Substitutions in a minibinder against a predicted Brevibacterium transcriptional regulator

The surface covered by the binder had two kinds of chemistry. Its helices presented a tyrosine, an isoleucine, an alanine and several threonines, all offering places for nonpolar side chains to rest, while the neighboring strands and loop carried a cluster of positively charged arginines. This surface belonged to a predicted transcriptional regulator from Brevibacterium, and the sequence used may represent one domain of it.

Target sequence: MTHDDDRGRASAPIRLGALEKQVMGLLWDHEPLTVRQIIELSQTEPAYTTIATVLTNLERKGLVSRERRGRSVLHAPLVSREQHTARTMQAALIDGGDRAASILHFVEGIDAADVRLLRNYLDSKDAAE

The binder was a 63-residue minibinder that faced the target with two helices.

Starting sequence: SNPKTIRRTFFGKIVELSMEEFEEFADAVMQMIINNGDKLSKEEIAYMKKFLDEAFEELRALQ

All structures and outcomes described here were computed predictions, and none was measured. Each step altered the best design so far, and substitutions always refer to the binder.

The first step was D53N, and the computed result was far weaker binding to the target. Asp53, in the binder's second helix, had hydrogen bonded to the backbone of target Tyr48 and Thr49, and had also hydrogen bonded to and rested against the Thr49 side chain. Asparagine is nearly the same size but replaces a charged carboxylate with a neutral amide, generally a poorer partner for backbone NH groups. That may explain the loss, although the variant could not be placed reliably on the target. Asp53 was kept.

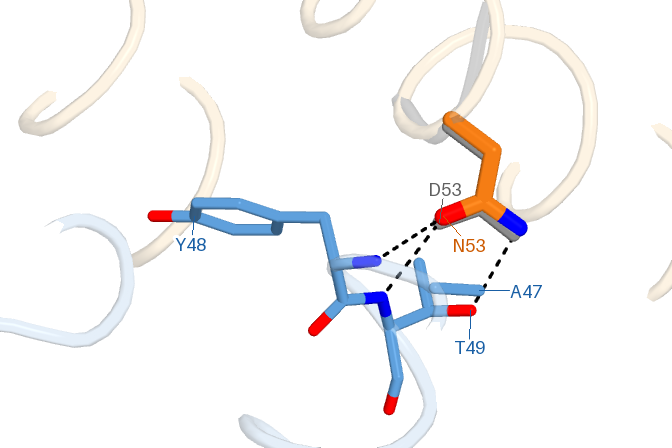
D53N beside target Ala47, Tyr48 and Thr49, with the old side chain in gray, the new one in orange and the target residues in blue. These views use one predicted model apiece and draw its polar contacts as dashes; the description keeps to bonds found in a majority of the models.

What Q31A/F56E did, in essence, was greatly reduce predicted binding. Gln31, in the binder's first helix, had hydrogen bonded to target Arg66, while Phe56, in the second, had lain against target Arg36, Ile39 and Tyr48. Alanine cannot make that hydrogen bond, and glutamate puts a charge where a nonpolar ring had been. No dependable arrangement of the complex emerged, and either substitution could have been responsible. Neither was retained.

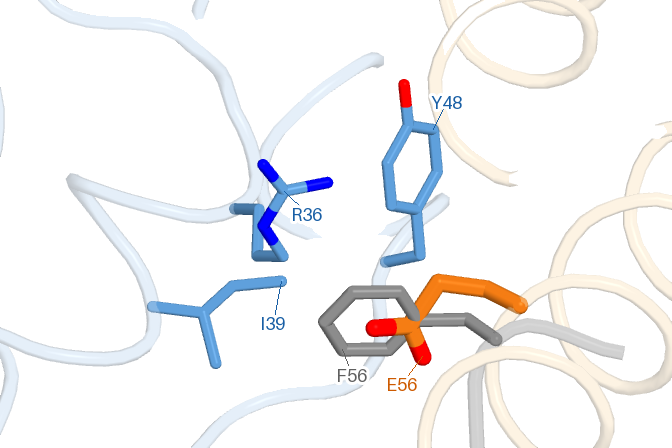
F56E with target Arg36, Ile39 and Tyr48.

Against the target, the P3K/I34F form was predicted to perform better than the best design so far. Ile34 in the binder's first helix had touched target Thr56, and the larger phenylalanine reached target Arg60 as well. Pro3, in a binder loop, had made no lasting contact, whereas lysine there came near the like charge of target Arg71. The broader packing looked the more natural explanation, but the substitutions arrived together and neither could be credited alone. Both were carried forward.

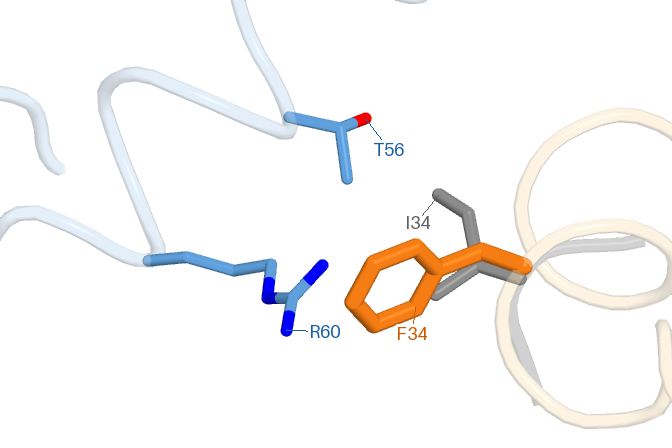
I34F with target Thr56 and Arg60.

The next step made D53N on this new background, and what it did to modelled binding was weaken it severely. This time the contacts could be examined, and binder Asn53 retained the hydrogen bonds to the backbone of target Tyr48 and Thr49, along with the contacts to the Thr49 side chain. The contacts alone therefore did not explain the loss. A plausible inference is that the charge mattered, since a hydrogen bond to a neutral acceptor can look similar to a charged one while contributing less. Aspartate stayed.

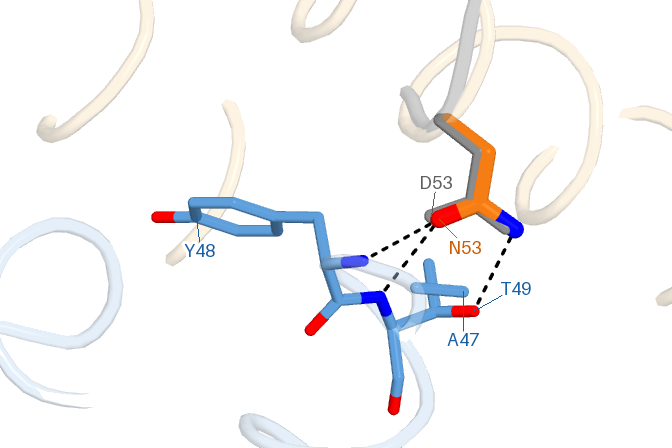
D53N in the design carrying P3K/I34F, with target Ala47, Tyr48 and Thr49.

The E20D/D27R variant, set against the best design so far, was predicted to be a far weaker binder. Both positions lay in the binder's first helix. Glu20 had only grazed target Arg71, but Asp27 had formed salt bridges with target Arg66 and Arg68 and rested on target Val73. Arginine at position 27 would bring a positive charge into that positive cluster, making repulsion a likely cause, though the shortening at position 20 was not tested separately. The variant had no reliable placement and was dropped.

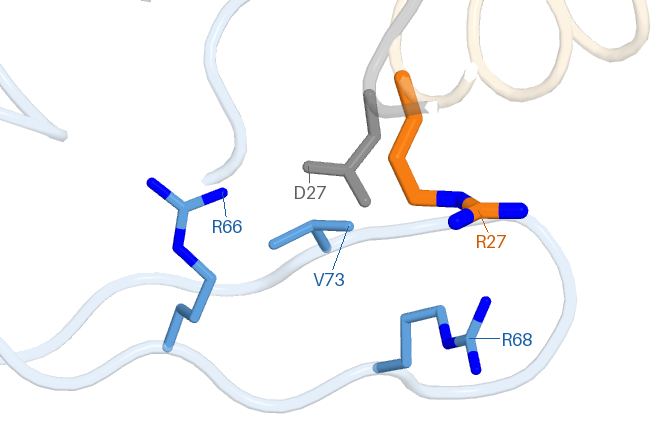
D27R with target Arg66, Arg68 and Val73.

When it came to E24D/D53M, predicted binding got much worse. Glu24 in the binder's first helix had lain along target Arg71 and formed a salt bridge with it, and aspartate keeps that charge with less reach. Methionine at binder position 53 has no oxygen to take over the hydrogen bonds to target Tyr48 and Thr49. The earlier steps made position 53 the stronger suspect, but the modelled complex was too uncertain to show new contacts. The pair was discarded.

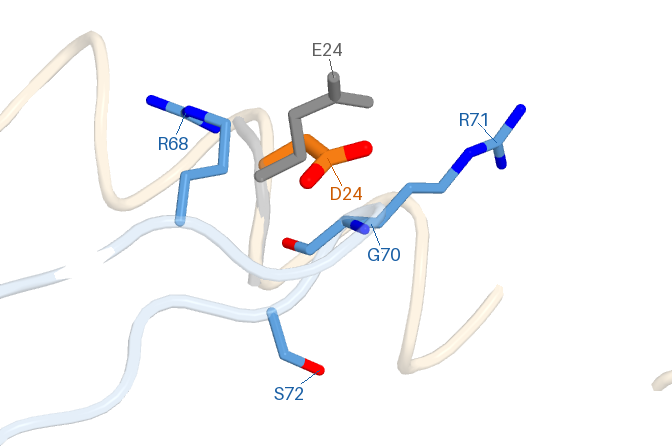
E24D, with the variant laid onto the earlier design's pose, near target Arg68, Gly70, Arg71 and Ser72.

For F34L, the computation gave essentially unaltered binding. Leucine in the binder still met target Thr56 but no longer reached target Arg60, which suggested that the extra contact made by the ring was dispensable. This also complicated the earlier gain from P3K/I34F. Perhaps leucine and phenylalanine both suited the helix better than isoleucine, which branches close to the backbone, or perhaps binder Lys3 had contributed. With no clear gain, the design kept Phe34.

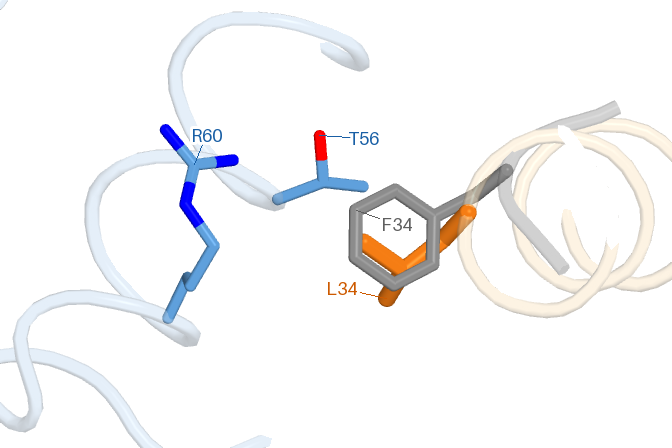
F34L with target Thr56 and Arg60.

The basic effect of A26V was a sharp reduction in predicted binding. Ala26, in the binder's first helix, had sat directly against target Tyr48. Valine is also nonpolar, but it adds two methyl groups near the backbone and is less favorable in a helix. The likely reading is that there was little spare room beside the tyrosine, although no trustworthy structure was available to confirm a clash. Alanine remained.

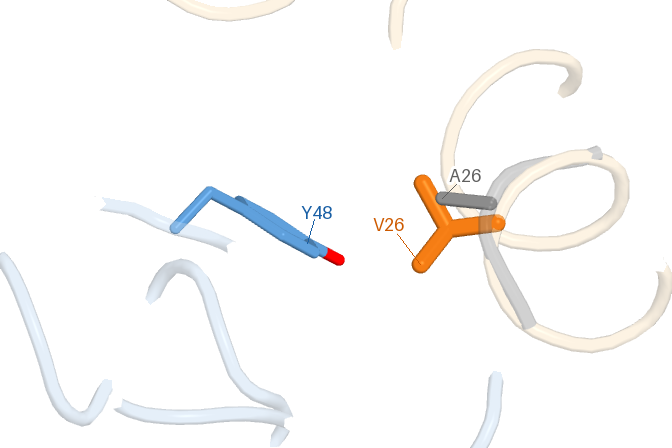
A26V with target Tyr48.

The F56P form performed far worse against the target, in the prediction, than the best design so far. Proline removed the binder's aromatic ring from the patch made by target Arg36, Ile39 and Tyr48. It also lacks the backbone NH that a helix uses for its own hydrogen bonds, so it may have distorted the second helix close to binder Asp53. The binder's position on the target became uncertain, leaving these explanations unresolved, and Phe56 was kept.

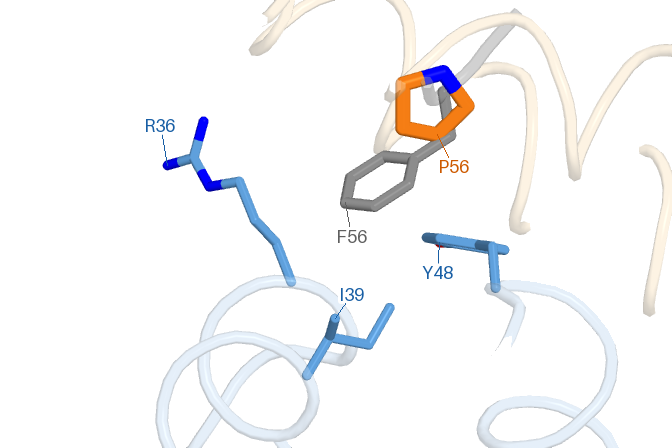
F56P with target Arg36, Ile39 and Tyr48.

What F11L/M48F did to computed binding was weaken it greatly. Binder position 11 lay in a loop and position 48 in the second helix, and neither touched the target consistently before or after, so the contacts offered no explanation. The substitutions may have disturbed the binder's own packing and thus the way it presented its helices. They were not carried forward.

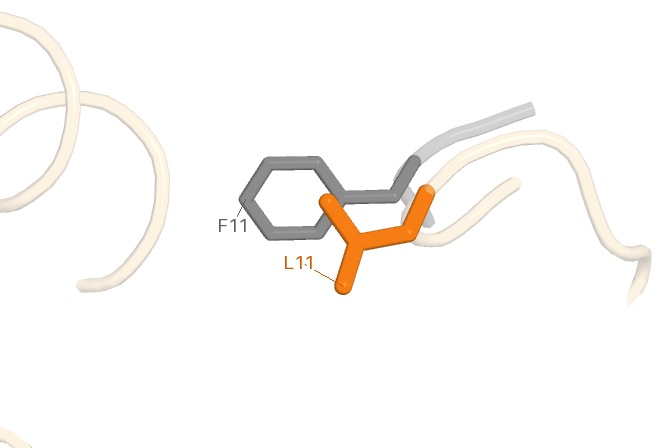
F11L, with no target residue near enough to be drawn.

Compared with the best design so far, the M30A variant was a much weaker binder in the prediction. Met30 had extended from the binder's first helix to target Thr49 and Ala52, and alanine maintained contact with neither. Since alanine is comfortable in a helix, lost nonpolar packing was the more probable cause. One helical turn separated this position from binder Ala26, yet their size preferences appeared to be opposite. Met30 stayed.

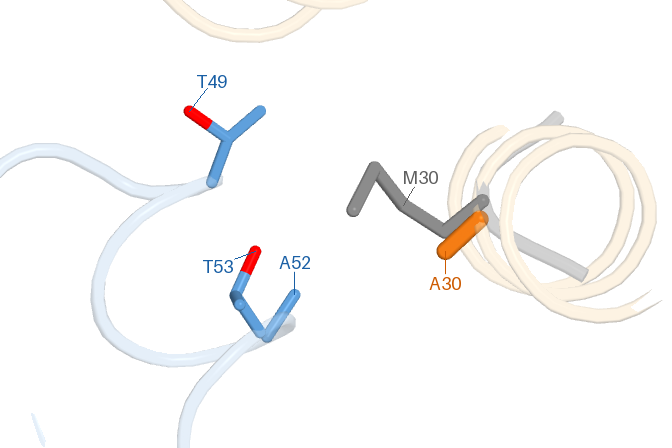
M30A with target Thr49, Ala52 and Thr53.

As for K3I/D27N, expected binding to the target got far worse. Isoleucine at binder position 3 removed the positive charge near target Arg71 and made no persistent contact of its own. Binder Asn27 still rested on target Val73, but a hydrogen bond to target Arg66 replaced the salt bridges with Arg66 and Arg68. The lost negative charge was a reasonable explanation, consistent with the E20D/D27R step, though position 3 could have shared in the effect. Both substitutions were set aside.

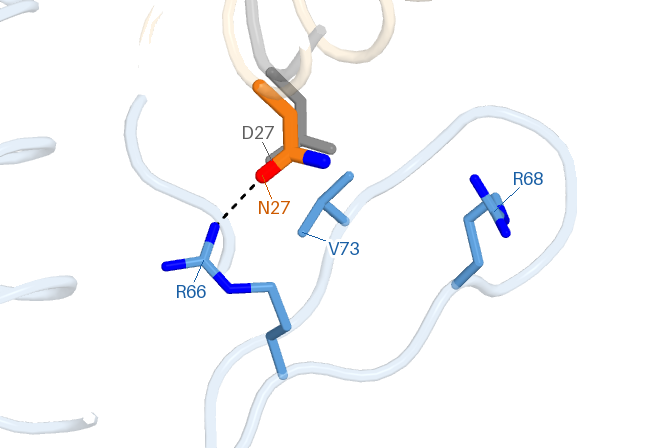
D27N with target Arg66, Arg68 and Val73.

The computed outcome for F34S/F56D was much weaker binding. Binder Ser34 only brushed target Thr56 and did not reach target Arg60. Binder Asp56 stayed against target Tyr48 and formed a salt bridge with target Arg36, but lost target Ile39. Elsewhere, binder Met30 and Lys49 gained contacts with target Thr53, and the binder's own Arg60 came near the like charge of target Arg36. The new interactions apparently could not make up for removing two large nonpolar side chains, and both phenylalanines were retained.

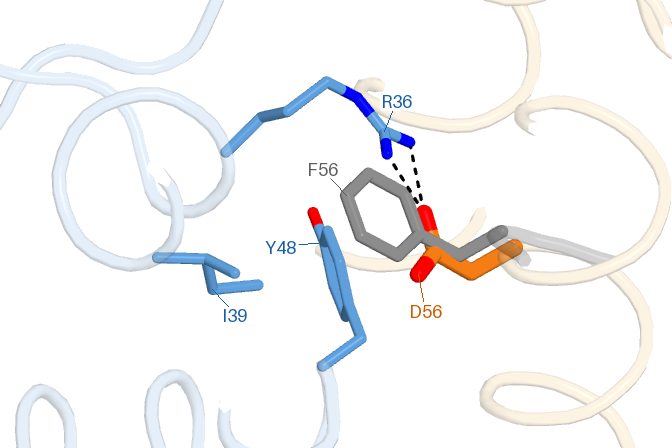
F56D with target Arg36, Ile39 and Tyr48.

What E21Y/E24Q did, put simply, was reduce predicted binding. Both glutamates, in the binder's first helix, had formed salt bridges with target Arg71. Gln24 still lay against that arginine without the charge pairing, while Tyr21 instead touched and hydrogen bonded to target Asp114. The binder shifted on the surface, and its Glu23 met target Thr34. Weaker attraction to Arg71 may have been the cause, but it could not be separated from the shift. The glutamates were kept.

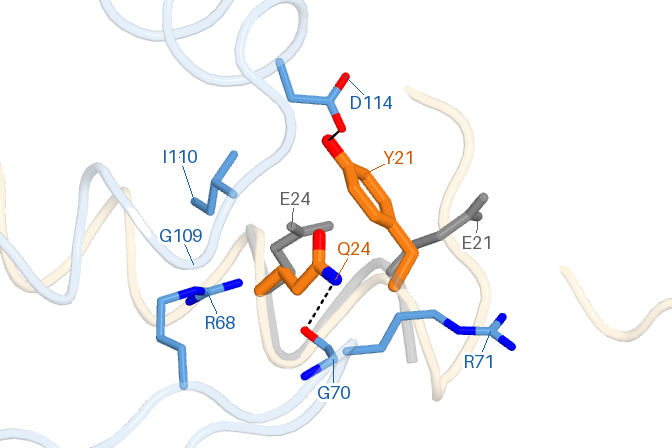
E24Q and E21Y, with the old binder laid onto the new pose, near target Arg68, Arg71, Ile110 and Asp114.

Against the target, the M19E form was modelled as performing far worse than the best design so far. Met19, in the binder's first helix, had leaned on target Arg36. Glutamate kept that contact and added a salt bridge, and binder Glu23 gained contacts with target Thr34 and Ser72, so the contacts did not account for the result. One possibility is that taking a carboxylate partly out of water cost more than the salt bridge returned, whereas methionine suited the nonpolar stem of the arginine. Met19 remained.

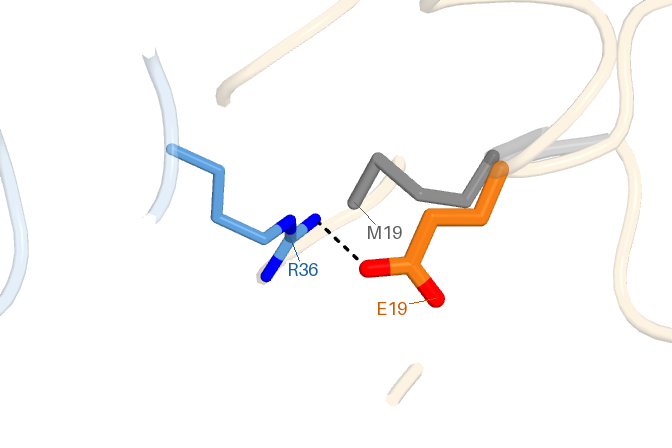
M19E, with the old binder laid onto the new pose, beside target Arg36.

The effect of F56H on predicted binding was to weaken it greatly. Histidine in the binder preserved a ring and the contact with target Tyr48, but no longer met target Arg36 or Ile39. This step isolated position 56 without the backbone complications of proline. Together with the glutamate, proline and aspartate variants, it suggested that the site favored a large nonpolar side chain, for which a smaller, more polar ring was a poor replacement. Phe56 stayed.

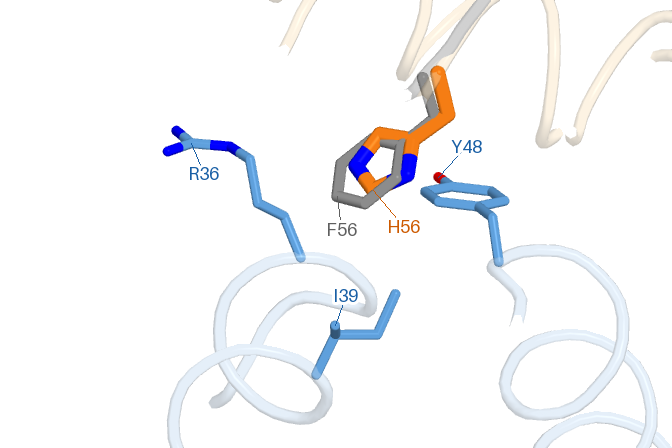
F56H with target Arg36, Ile39 and Tyr48.

The D27Y variant, set beside the best design so far, was computed to be a far weaker binder. Tyrosine removed the charge that had paired with target Arg66 and Arg68 and introduced a bulky ring where a short side chain had met target Val73. No convincing binding arrangement was found. Crowding may have played a part, but the feature shared by the arginine, asparagine and tyrosine variants was the missing negative charge. The binder kept Asp27.

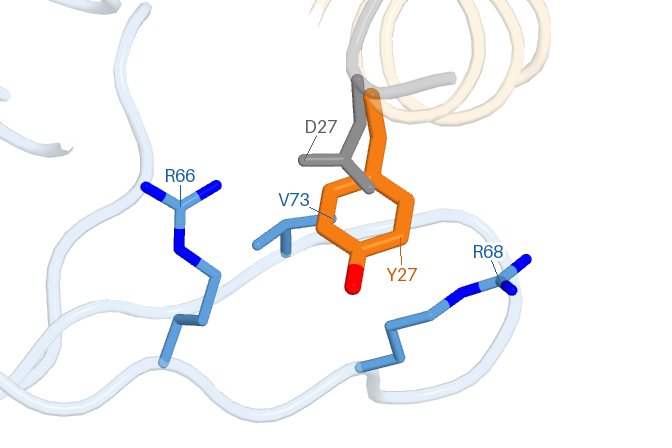
D27Y with target Arg66, Arg68 and Val73.

When it came to K49M, predicted binding got better. Lys49 in the binder's second helix had rested against target Thr49, and methionine did the same, so no new contact explained the gain. Methionine offers a similarly long, flexible side chain without a charged tip, and it may have been easier to bury there or less repelled by the arginine-rich surface. The substitution was carried forward.

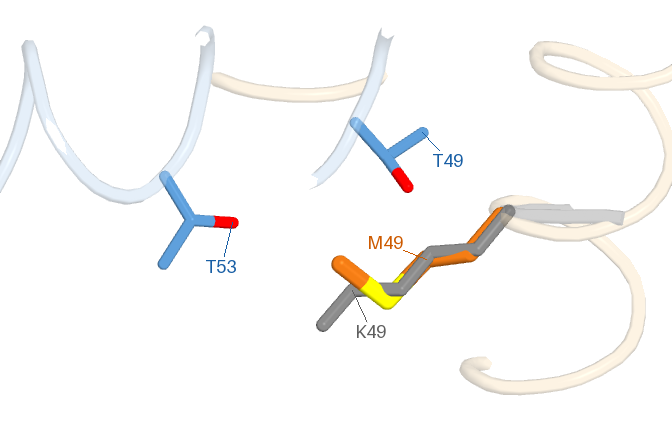
K49M with target Thr49 and Thr53.

The best design overall combined P3K/I34F/K49M. It was predicted to bind far better than the starting design, and its interface was modelled with confidence.

Final sequence: SNKKTIRRTFFGKIVELSMEEFEEFADAVMQMIFNNGDKLSKEEIAYMMKFLDEAFEELRALQ

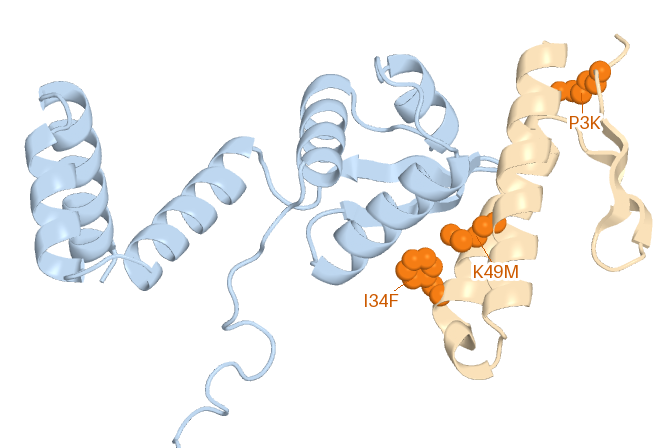
The whole final complex, with the target in pale blue, the binder in pale orange and the side chains that differ from the start as orange spheres.

Taken together, the predictions favored a binder with a closely fitted nonpolar center and precisely placed negative charges. Binder Asp53 served the backbone of target Tyr48 and Thr49, and binder Asp27 paired with target Arg66 and Arg68. Every variant lacking either aspartate fared much worse. Glutamates at binder positions 21 and 24, near target Arg71, were also favored, although their charges were only removed together.

In the center, the predictions favored the binder's large nonpolar Phe56 against target Arg36, Ile39 and Tyr48, its small Ala26 against target Tyr48, and its long Met30 across target Thr49 and Ala52. Methionine was preferred to glutamate at binder position 19 and to lysine at position 49, while phenylalanine and leucine served about equally at position 34. The changes they argued against were neutralizing the key aspartates, crowding position 26, shortening position 30, trading nonpolar packing for an apparent salt bridge with target Arg36, and assuming that binder residues without target contacts were free to vary.